Biochemist: Which surface of the target does this binder cover? The target is a putative anti-sigma factor of the ChrR family from Pseudomonadota, and the sequence shown may be one domain of it. The binder is an 85-residue helical miniprotein.
Target sequence: MKPIQPSERKTANIRDDAAYTPYTTTGGPEAGTSYIKLNPHTKRDVGFYIYRMEPGSRSTPHRHGGAEEFLIVEGELIDNDGTVYKTGDVVWLDGGTEHTSHTETGCIIAVYAEASEEAPGMAG
Starting binder sequence: NKEERERRQMYKNLIDQVKRQFKRYKDPEVRRLLYKVLKIAKKLVKSKDKKEQKRLGKLALKYLKKLYIAMRKARRRQAKKKKNR

Backbone model:
């Protein structure tokens, strides 16, 4: 069994502030958000990544280009329709859905996205 | 056009975020950086010059990074106060 080589492994800890890249997002600039994306073979907003929001932050309104799944690792996230996702919730949103979410508590979210986010308003 | 409307909406969304956060944060450095980001975003909404848009966009990202760092510092100080209660 061939051992994993140094170039074939990356790790980061979600409690390590140094592991996060502060802002930028696919949907535009955000104040107080950051991410961890280890896989270099997919776009920043595709595949698996960690998304962290400071208290009072809001995600840029966006449309999901494909399905998106996420786990609330810490804190709470509030969707624009009033749905509250709490620590431990696992959520699936189908492709074509649009939303913006905010947090009062701050939150850490583990995300898997099938495709890049798009600007909202495509429903017209 | 569609591209220009999307660009303007991005910065309008940022303005709304910053205004809400300005009400929430008391830390002087966070507030100073929120104000700088707000001013830049307002200019970006109005800008019609692509060269200016590029320059101000880079400046906005610089201050957003500083803002994030300041927010993390402020949150760590709050966490210490709760632990030491």
């Amino acid at each position: 069994m061939k051992p994993i080589q140094p170039s074939e492994r990356k790790t980061a800890n979600i409690r390590d502030d140094a592991a996060y890249t502060p802002y930028t997002t696919t949907g535009g600039p955000e104040a107080g958000t950051s991410y961890i994306k280890l896989n270099p073979h997919t776009k920043r907003d595709v595949g698996f990544y960690i998304y962290r929001m400071e208290p009072g932050s809001r995600s840029t309104p966006h449309r999901h280009g494909g399905a998106e799944e996420f786990l609330i690792v810490e804190g709470e996230l509030i969707d624009n329709d009033g749905t509250v996702y709490k620590t431990g919730d696992v959520v699936w949103l189908d492709g074509g859905t649009e939303h913006t979410s905010h947090t009062e508590t701050g939150c850490i979210i583990a995300v898997y996205a099938e495709a890049s986010e798009e600007a909202p308003g495509m429903a017209g | 056009n569609k591209e220009e409307r999307e660009r303007r909406q991005m910065y309008k969304n940022l303005i709304d975020q910053v205004k809400r956060q300005f009400k929430r944060y008391k830390d002087p450095e966070v507030r100073r950086l929120l104000y700088k980001v707000l001013k830049i975003a307002k200019k970006l909404v109005k800008s019609k010059d692509k060269k200016e848009q590029k320059r101000l966009g880079k400046l906005a990202l610089k201050y957003l990074k500083k803002l994030y760092i300041a927010m993390r510092k402020a949150r760590r100080r709050q966490a210490k106060k709760k632990k030491n209660r």

Structural biologist: It covers a mostly loop-built face. One long loop runs from target Tyr20 to Gly32 and is rich in proline and glycine. Beside it lie strand residues Thr33, Ser34 and Arg52, then a second loop around Glu54, Pro55, Gly56 and Ser57. Asp17 and Ala18 form one edge. The patch therefore mixes small, fairly nonpolar ground with two acidic residues, Asp17 and Glu54, and a basic one, Arg52. The binder meets it with helix 1 and helix 3. All the binding effects we discuss come from a structure prediction model; none was measured in a laboratory.

Biochemist: The first design carries p.Tyr25Phe + p.Tyr68Glu, in the loop after helix 1 and in helix 3. How does it compare with the starting binder?

Structural biologist: It is far less likely to bind, by the model, so the starting binder remains the current lead. There, Tyr25 hydrogen-bonds to the backbone of target Pro55, and Tyr68 rests against target Pro22 and Ser34. With both replacements, the model settles on no reliable pose. Glu68 swaps an aromatic ring for a negative charge, which probably suits Pro22 poorly, but the two effects can't be separated.

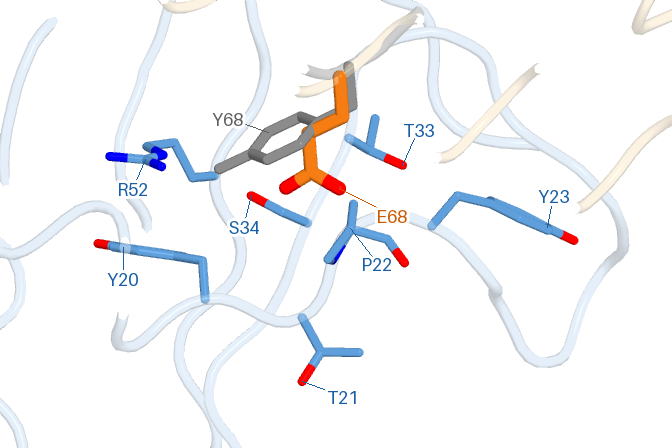
p.Tyr68Glu laid onto the earlier design's pose, with the old side chain gray, the new one orange and target residues, including Pro22 and Ser34, blue. These views use one predicted model apiece and draw its polar contacts as dashes; some don't hold up in repeat predictions, and the text doesn't count them.

Biochemist: Next is p.Leu14Phe + p.Leu61Ile, one replacement in helix 1 and one in helix 3, again on the starting binder.

Structural biologist: Predicted binding is stronger, and this design becomes the current lead. Phe14 touches the same target residues as Leu14 did: Pro29, Glu30 and Ala31. Leu61 has only a marginal contact with target Thr24, whereas Ile61 sits against Pro22. Both replacements stay nonpolar, which fits this ground, but the gain belongs to the pair. Met10 gives up its contacts with Gly28 and Pro29, so not every change is favorable.

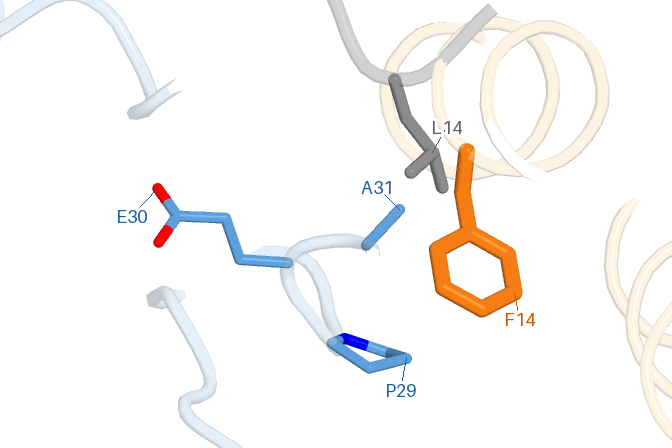
p.Leu14Phe in helix 1, with target Pro29, Glu30 and Ala31.

Biochemist: Now a single replacement on that lead, p.Phe22Leu in helix 1.

Structural biologist: This one scores below the current lead, which stays in place. Neither Phe22 nor Leu22 has a steady target contact, so the cause must be indirect. Lys65 loses its contacts with target Ala18, and Arg75 loses its salt bridge with Glu54, while Gln17 and Gln21 gain hydrogen bonds to the backbone of Ala31. Perhaps the smaller, non-aromatic side chain disturbs the binder's own packing, but the contacts don't settle it.

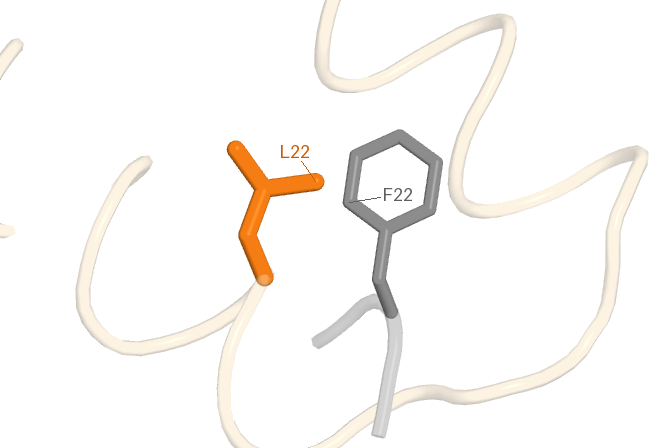
p.Phe22Leu in helix 1, with no target residue close enough to be drawn.

Biochemist: What about p.Lys2Arg + p.Glu6Leu, both near the start of helix 1?

Structural biologist: The calculation disfavors the pair, and the lead is unchanged. None of the four side chains, old or new, holds a steady contact with the target. The only listed change is a gained contact between Tyr68 and target Ser34, which wouldn't explain a loss. The reason stays open.

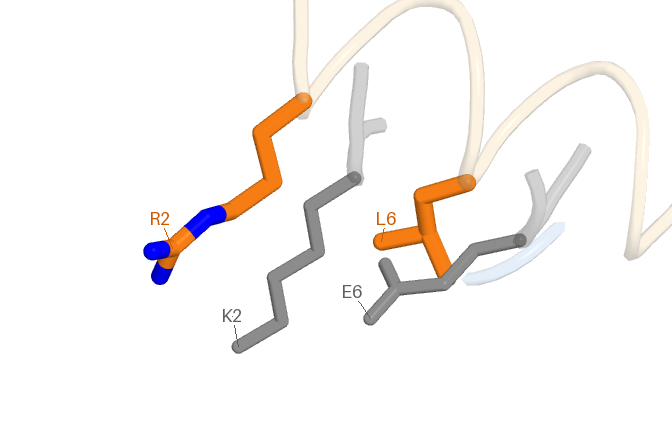
p.Lys2Arg and p.Glu6Leu in helix 1, with no target residue close enough to be drawn.

Biochemist: The next design returns to helix 3 with p.Ile69Val + p.Arg72Leu.

Structural biologist: Computed binding goes down, so the lead holds. In the lead, Ile69 touches target Asp17, and Arg72 reaches Asp17, Arg52 and Glu54. Val69 has no steady contact, and Leu72 keeps only Asp17. The whole pose also shifts, and Ile61 and Leu64 both leave Pro22. A likely factor is that leucine has no positive charge to offer Asp17 and Glu54, though the shorter Val69 may contribute too.

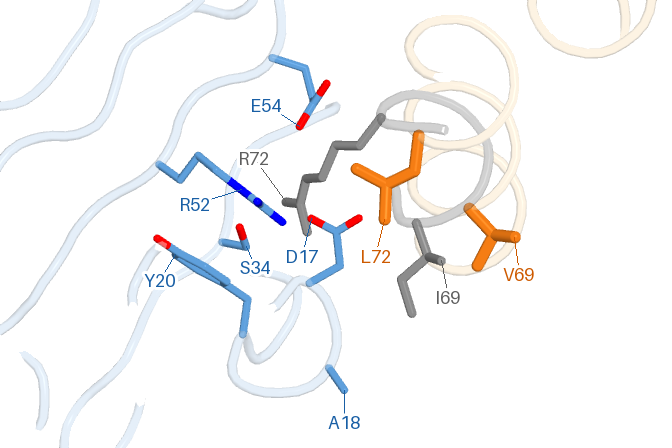
p.Ile69Val and p.Arg72Leu in helix 3, near target Asp17, Arg52 and Glu54.

Biochemist: Then p.Phe14His alone, in the middle of helix 1.

Structural biologist: Predicted binding is far weaker, and the lead keeps its place. His14 still touches target Pro29 and Ala31 but loses Glu30. Nearby, Arg24 loses its contact with Pro55 and its hydrogen bonds to the backbone of Pro55 and Glu104. Histidine's more polar ring probably suits this nonpolar spot less well than phenylalanine does.

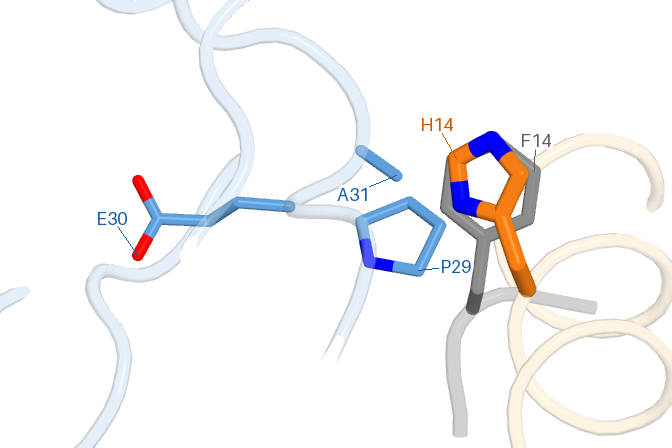
p.Phe14His in helix 1, with target Pro29, Glu30 and Ala31.

Biochemist: Helix 3 again, with p.Tyr68Phe + p.Arg72His.

Structural biologist: The design scores far below the lead, which is retained. In the lead, Tyr68 touches target Pro22, Gly32 and Glu54 and hydrogen-bonds to the backbone of Gly32, while Arg72 spans Asp17, Arg52 and Glu54. The new pose is too uncertain to read. Phenylalanine has no hydroxyl with which to keep the hydrogen bond, a plausible cost, but the histidine changes at the same time.

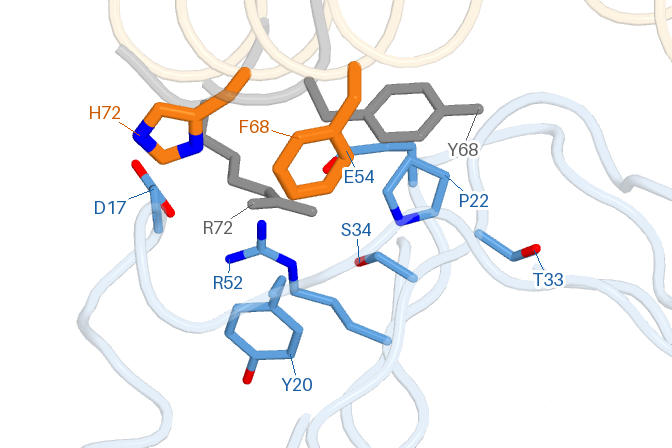
p.Tyr68Phe and p.Arg72His in helix 3, near target Asp17, Pro22, Arg52 and Glu54.

Biochemist: Here is a charge-preserving replacement in helix 3, p.Lys65Arg.

Structural biologist: It is less likely to bind, by the model, and isn't carried forward. Lys65 hydrogen-bonds to the backbone of target Ala18 and touches Ala18 and Pro22. Arg65 keeps Pro22 but hydrogen-bonds to the backbone of Tyr20 instead, and Ile69 loses Asp17. Since the charge is the same, arginine's larger size is the likelier problem.

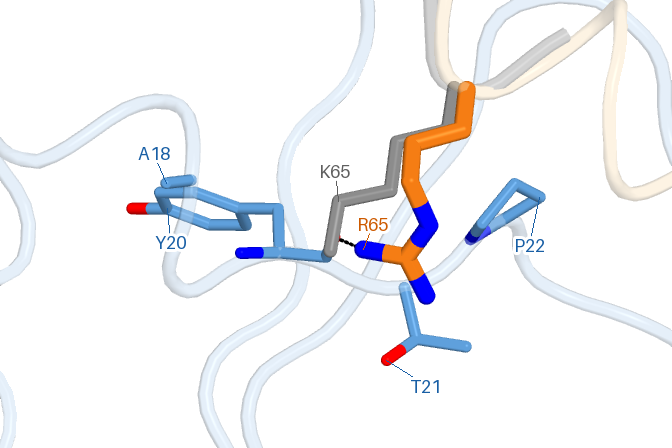
p.Lys65Arg in helix 3, with target Ala18, Tyr20 and Pro22.

Biochemist: The next design joins the two helices' edits: p.Phe14His + p.Arg72Lys.

Structural biologist: The calculation strongly disfavors it, and the lead stands. The model gives no dependable pose, so the replaced contacts can't be traced. Phe14His already brings a large predicted loss by itself, so this result says little about Lys72, which keeps the positive charge of Arg72.

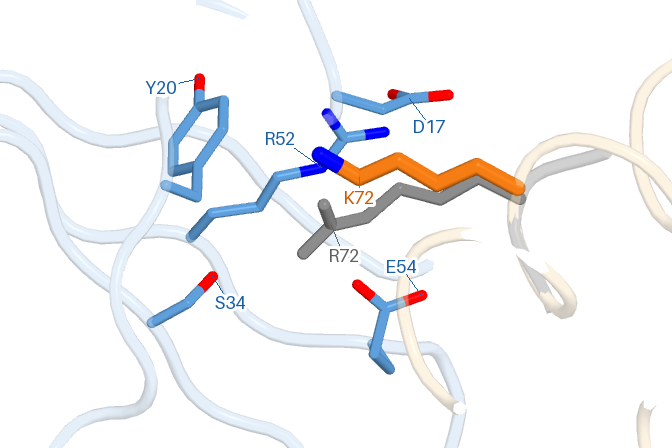
p.Arg72Lys laid onto the earlier design's pose, near target Asp17, Arg52 and Glu54.

Biochemist: And p.Gln21Asn + p.Tyr68Gln, in helices 1 and 3?

Structural biologist: Computed binding goes down by a large margin, leaving the lead as it was. Gln21 hydrogen-bonds to the backbone of target Pro55, and Tyr68 has the contacts with Pro22, Gly32 and Glu54 described earlier. Neither set can be followed into the new design, whose pose is unreliable. Gln68 lacks the aromatic ring, which may matter beside Pro22, but Asn21 is also shorter than glutamine.

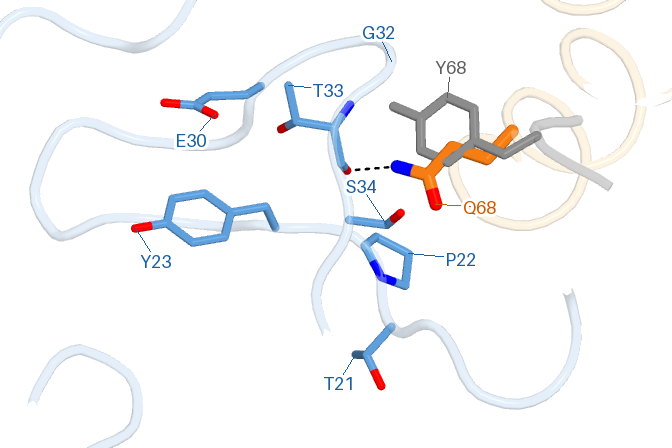
p.Tyr68Gln in helix 3, near target Pro22, Gly32 and Ser34.

Biochemist: Next, p.Met10Gln + p.Arg72Tyr.

Structural biologist: This design is far less likely to bind, by the model, and is set aside. In the lead, Met10 touches target Gly27, and Arg72 lies among Asp17, Arg52 and Glu54. Again no trustworthy pose emerges. Tyrosine lacks arginine's positive charge, which probably hurts beside two acidic residues; how much Gln10 adds is unknown.

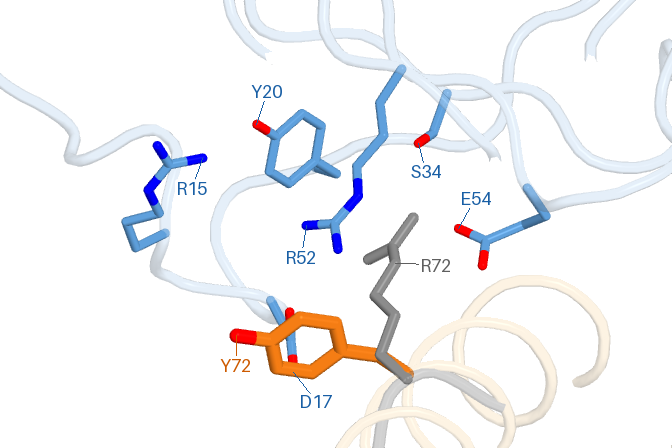
p.Arg72Tyr laid onto the earlier design's pose, near target Asp17, Arg52 and Glu54.

Biochemist: Now one replacement in the middle of helix 1, p.Gln17Tyr.

Structural biologist: It scores far above the previous lead and takes its place. Gln17 touches only target Ala31, whereas Tyr17 reaches Ala31, Gly32, Gly56 and Ser57, linking the two loops. Arg20 gains a hydrogen bond to the backbone of Gly56, and Ile61 gains Pro29. Arg24 loses its backbone hydrogen bonds to Pro55 and Glu104. The larger aromatic side chain probably helps by covering more of this small-residue surface.

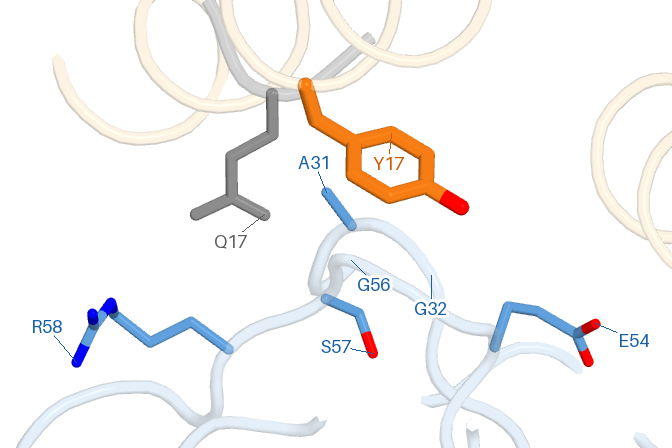
p.Gln17Tyr in helix 1, with target Ala31, Gly32, Gly56 and Ser57.

Biochemist: On the Tyr17 lead, p.Glu6Leu returns, now with p.Gln78Glu near the end of helix 3.

Structural biologist: The model sees essentially no difference, so the lead isn't replaced. Leu6 gains a contact with target Gly27 that Glu6 lacks, but Met10 loses Gly28. Residue 78 has no steady target contact in either form. One small nonpolar contact seems to be traded for another.

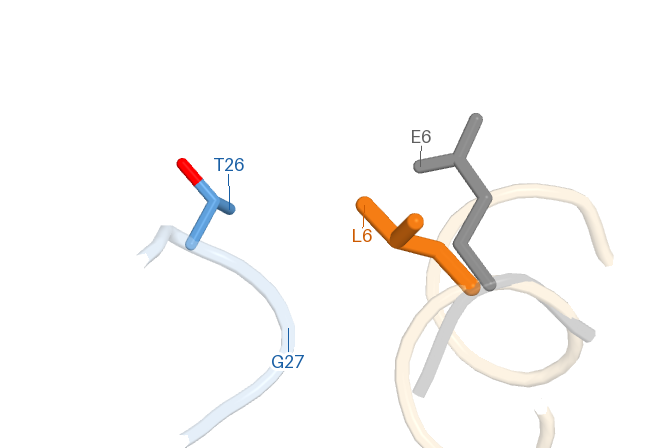
p.Glu6Leu in helix 1, with target Thr26 and Gly27.

Biochemist: What follows from p.Met10Gln + p.Tyr17Gln, both in helix 1?

Structural biologist: Predicted binding is much weaker, and the Tyr17 lead remains. Gln17 falls back to Ala31 alone. Gln10 hydrogen-bonds to the backbone of target Gly27 but loses Thr25 and Gly28. Arg20 also loses its hydrogen bond to Gly56, and Ile61 loses Pro29. Removing Tyr17 undoes a replacement that brought a large gain alone, so it probably explains much of the drop; Met10's share isn't isolated.

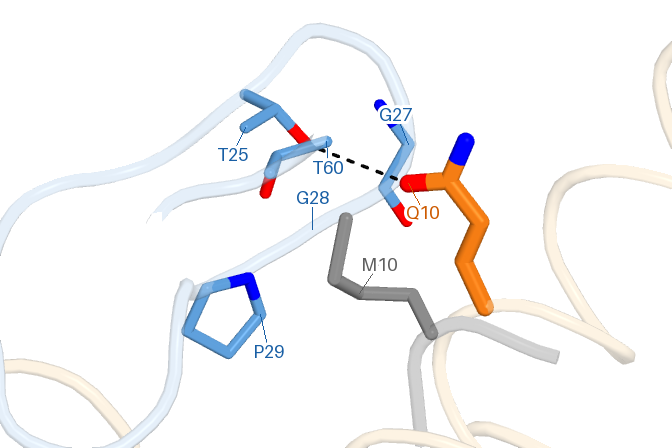
p.Met10Gln in helix 1, with target Thr25, Gly27 and Gly28.

Biochemist: Two arginines change next: p.Arg24Gln in helix 1 + p.Arg75Ile in helix 3.

Structural biologist: The pair is disfavored by the calculation, and the lead stays. Arg24 touches target Pro55; Gln24 has no steady contact. Arg75 forms a salt bridge with Glu54 and touches Pro55, despite lying near the like-charged Arg52. Ile75 keeps only Pro55, since an uncharged side chain can't form the salt bridge. Arg72 also loses hydrogen bonds to Ser34 and the backbone of Asp17. The loss may come from either replacement or both.

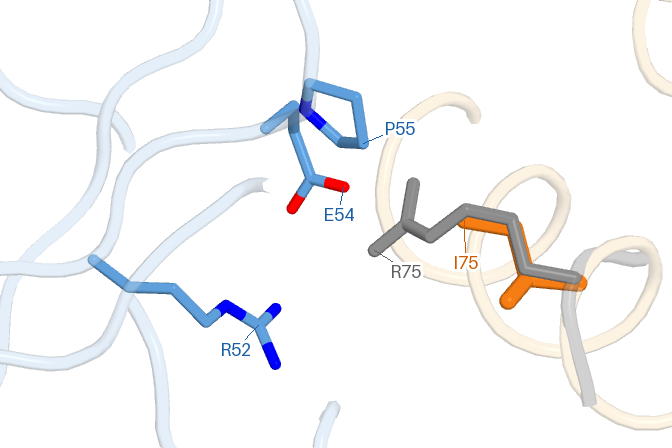
p.Arg75Ile in helix 3, with target Arg52, Glu54 and Pro55.

Biochemist: And p.Phe14Leu + p.Lys80Ala, which puts the starting residue back at position 14 and changes the far end of helix 3?

Structural biologist: It is more likely to bind, by the model, and becomes the current lead. The contacts don't show why. Leu14 keeps Ala31 but gives up Pro29 and Glu30, Met10 trades Gly28 for Glu30, and residue 80 has no steady target contact before or after. The gain can't be assigned to either replacement.

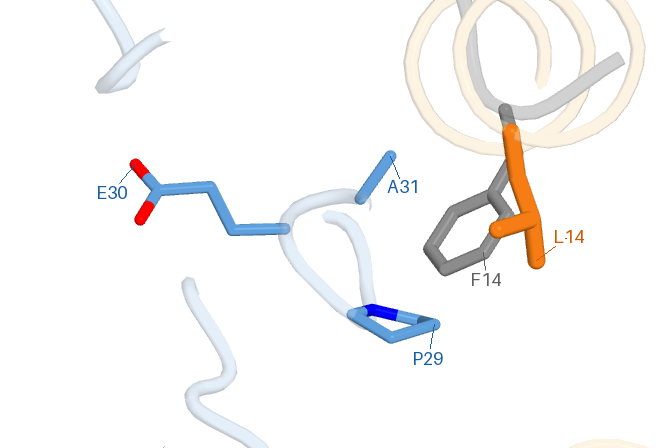
p.Phe14Leu in helix 1, with target Pro29, Glu30 and Ala31.

Biochemist: So which design stands at the end, and how does it differ from the start?

Structural biologist: The Leu14, Ala80 design is the overall best, and it scores far above the starting binder. With position 14 back to leucine, three differences remain: p.Gln17Tyr, p.Leu61Ile and p.Lys80Ala.
Final binder sequence: NKEERERRQMYKNLIDYVKRQFKRYKDPEVRRLLYKVLKIAKKLVKSKDKKEQKRLGKLAIKYLKKLYIAMRKARRRQAAKKKNR

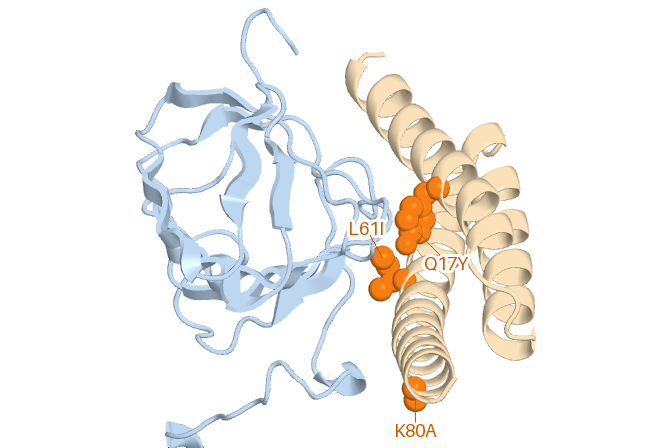
The whole final complex, with the target pale blue, the binder pale orange and the side chains that differ from the start shown as orange spheres.

Biochemist: What, then, does this target want from a binder?

Structural biologist: The predictions favor a nonpolar helix 1 face against the proline- and glycine-rich loop, and a more polar, positively charged helix 3 edge beside Asp17 and Glu54. The clearest lesson is position 17, where tyrosine alone brings a large predicted gain over glutamine. Position 14 favors a nonpolar side chain: histidine alone is costly, while leucine and phenylalanine both appear in improved designs, so the choice between them is unsettled. Ile61 touches Pro22, Thr24 and Pro29 in the final model, but its own benefit was never isolated.

On helix 3, Lys65 is favored over arginine in a direct comparison. Tyr68 offers both a ring and a hydrogen bond to the backbone of Gly32; glutamate, phenylalanine and glutamine all fare far worse there, though always alongside another edit. Arg72 likewise looks best kept, since leucine, histidine, lysine and tyrosine all come with predicted losses, again in pairs. The same caution applies to keeping Met10, Arg24 and Arg75. Arg76 forms a salt bridge with Asp17 in the final model, but no replacement tests it.

The predictions advise against polar substitutions at position 14, and against giving up the positive charge near Asp17 and Glu54 without good reason. They also warn against judging by target contacts alone: Phe22 touches nothing on the target, yet replacing it with leucine lowers computed binding.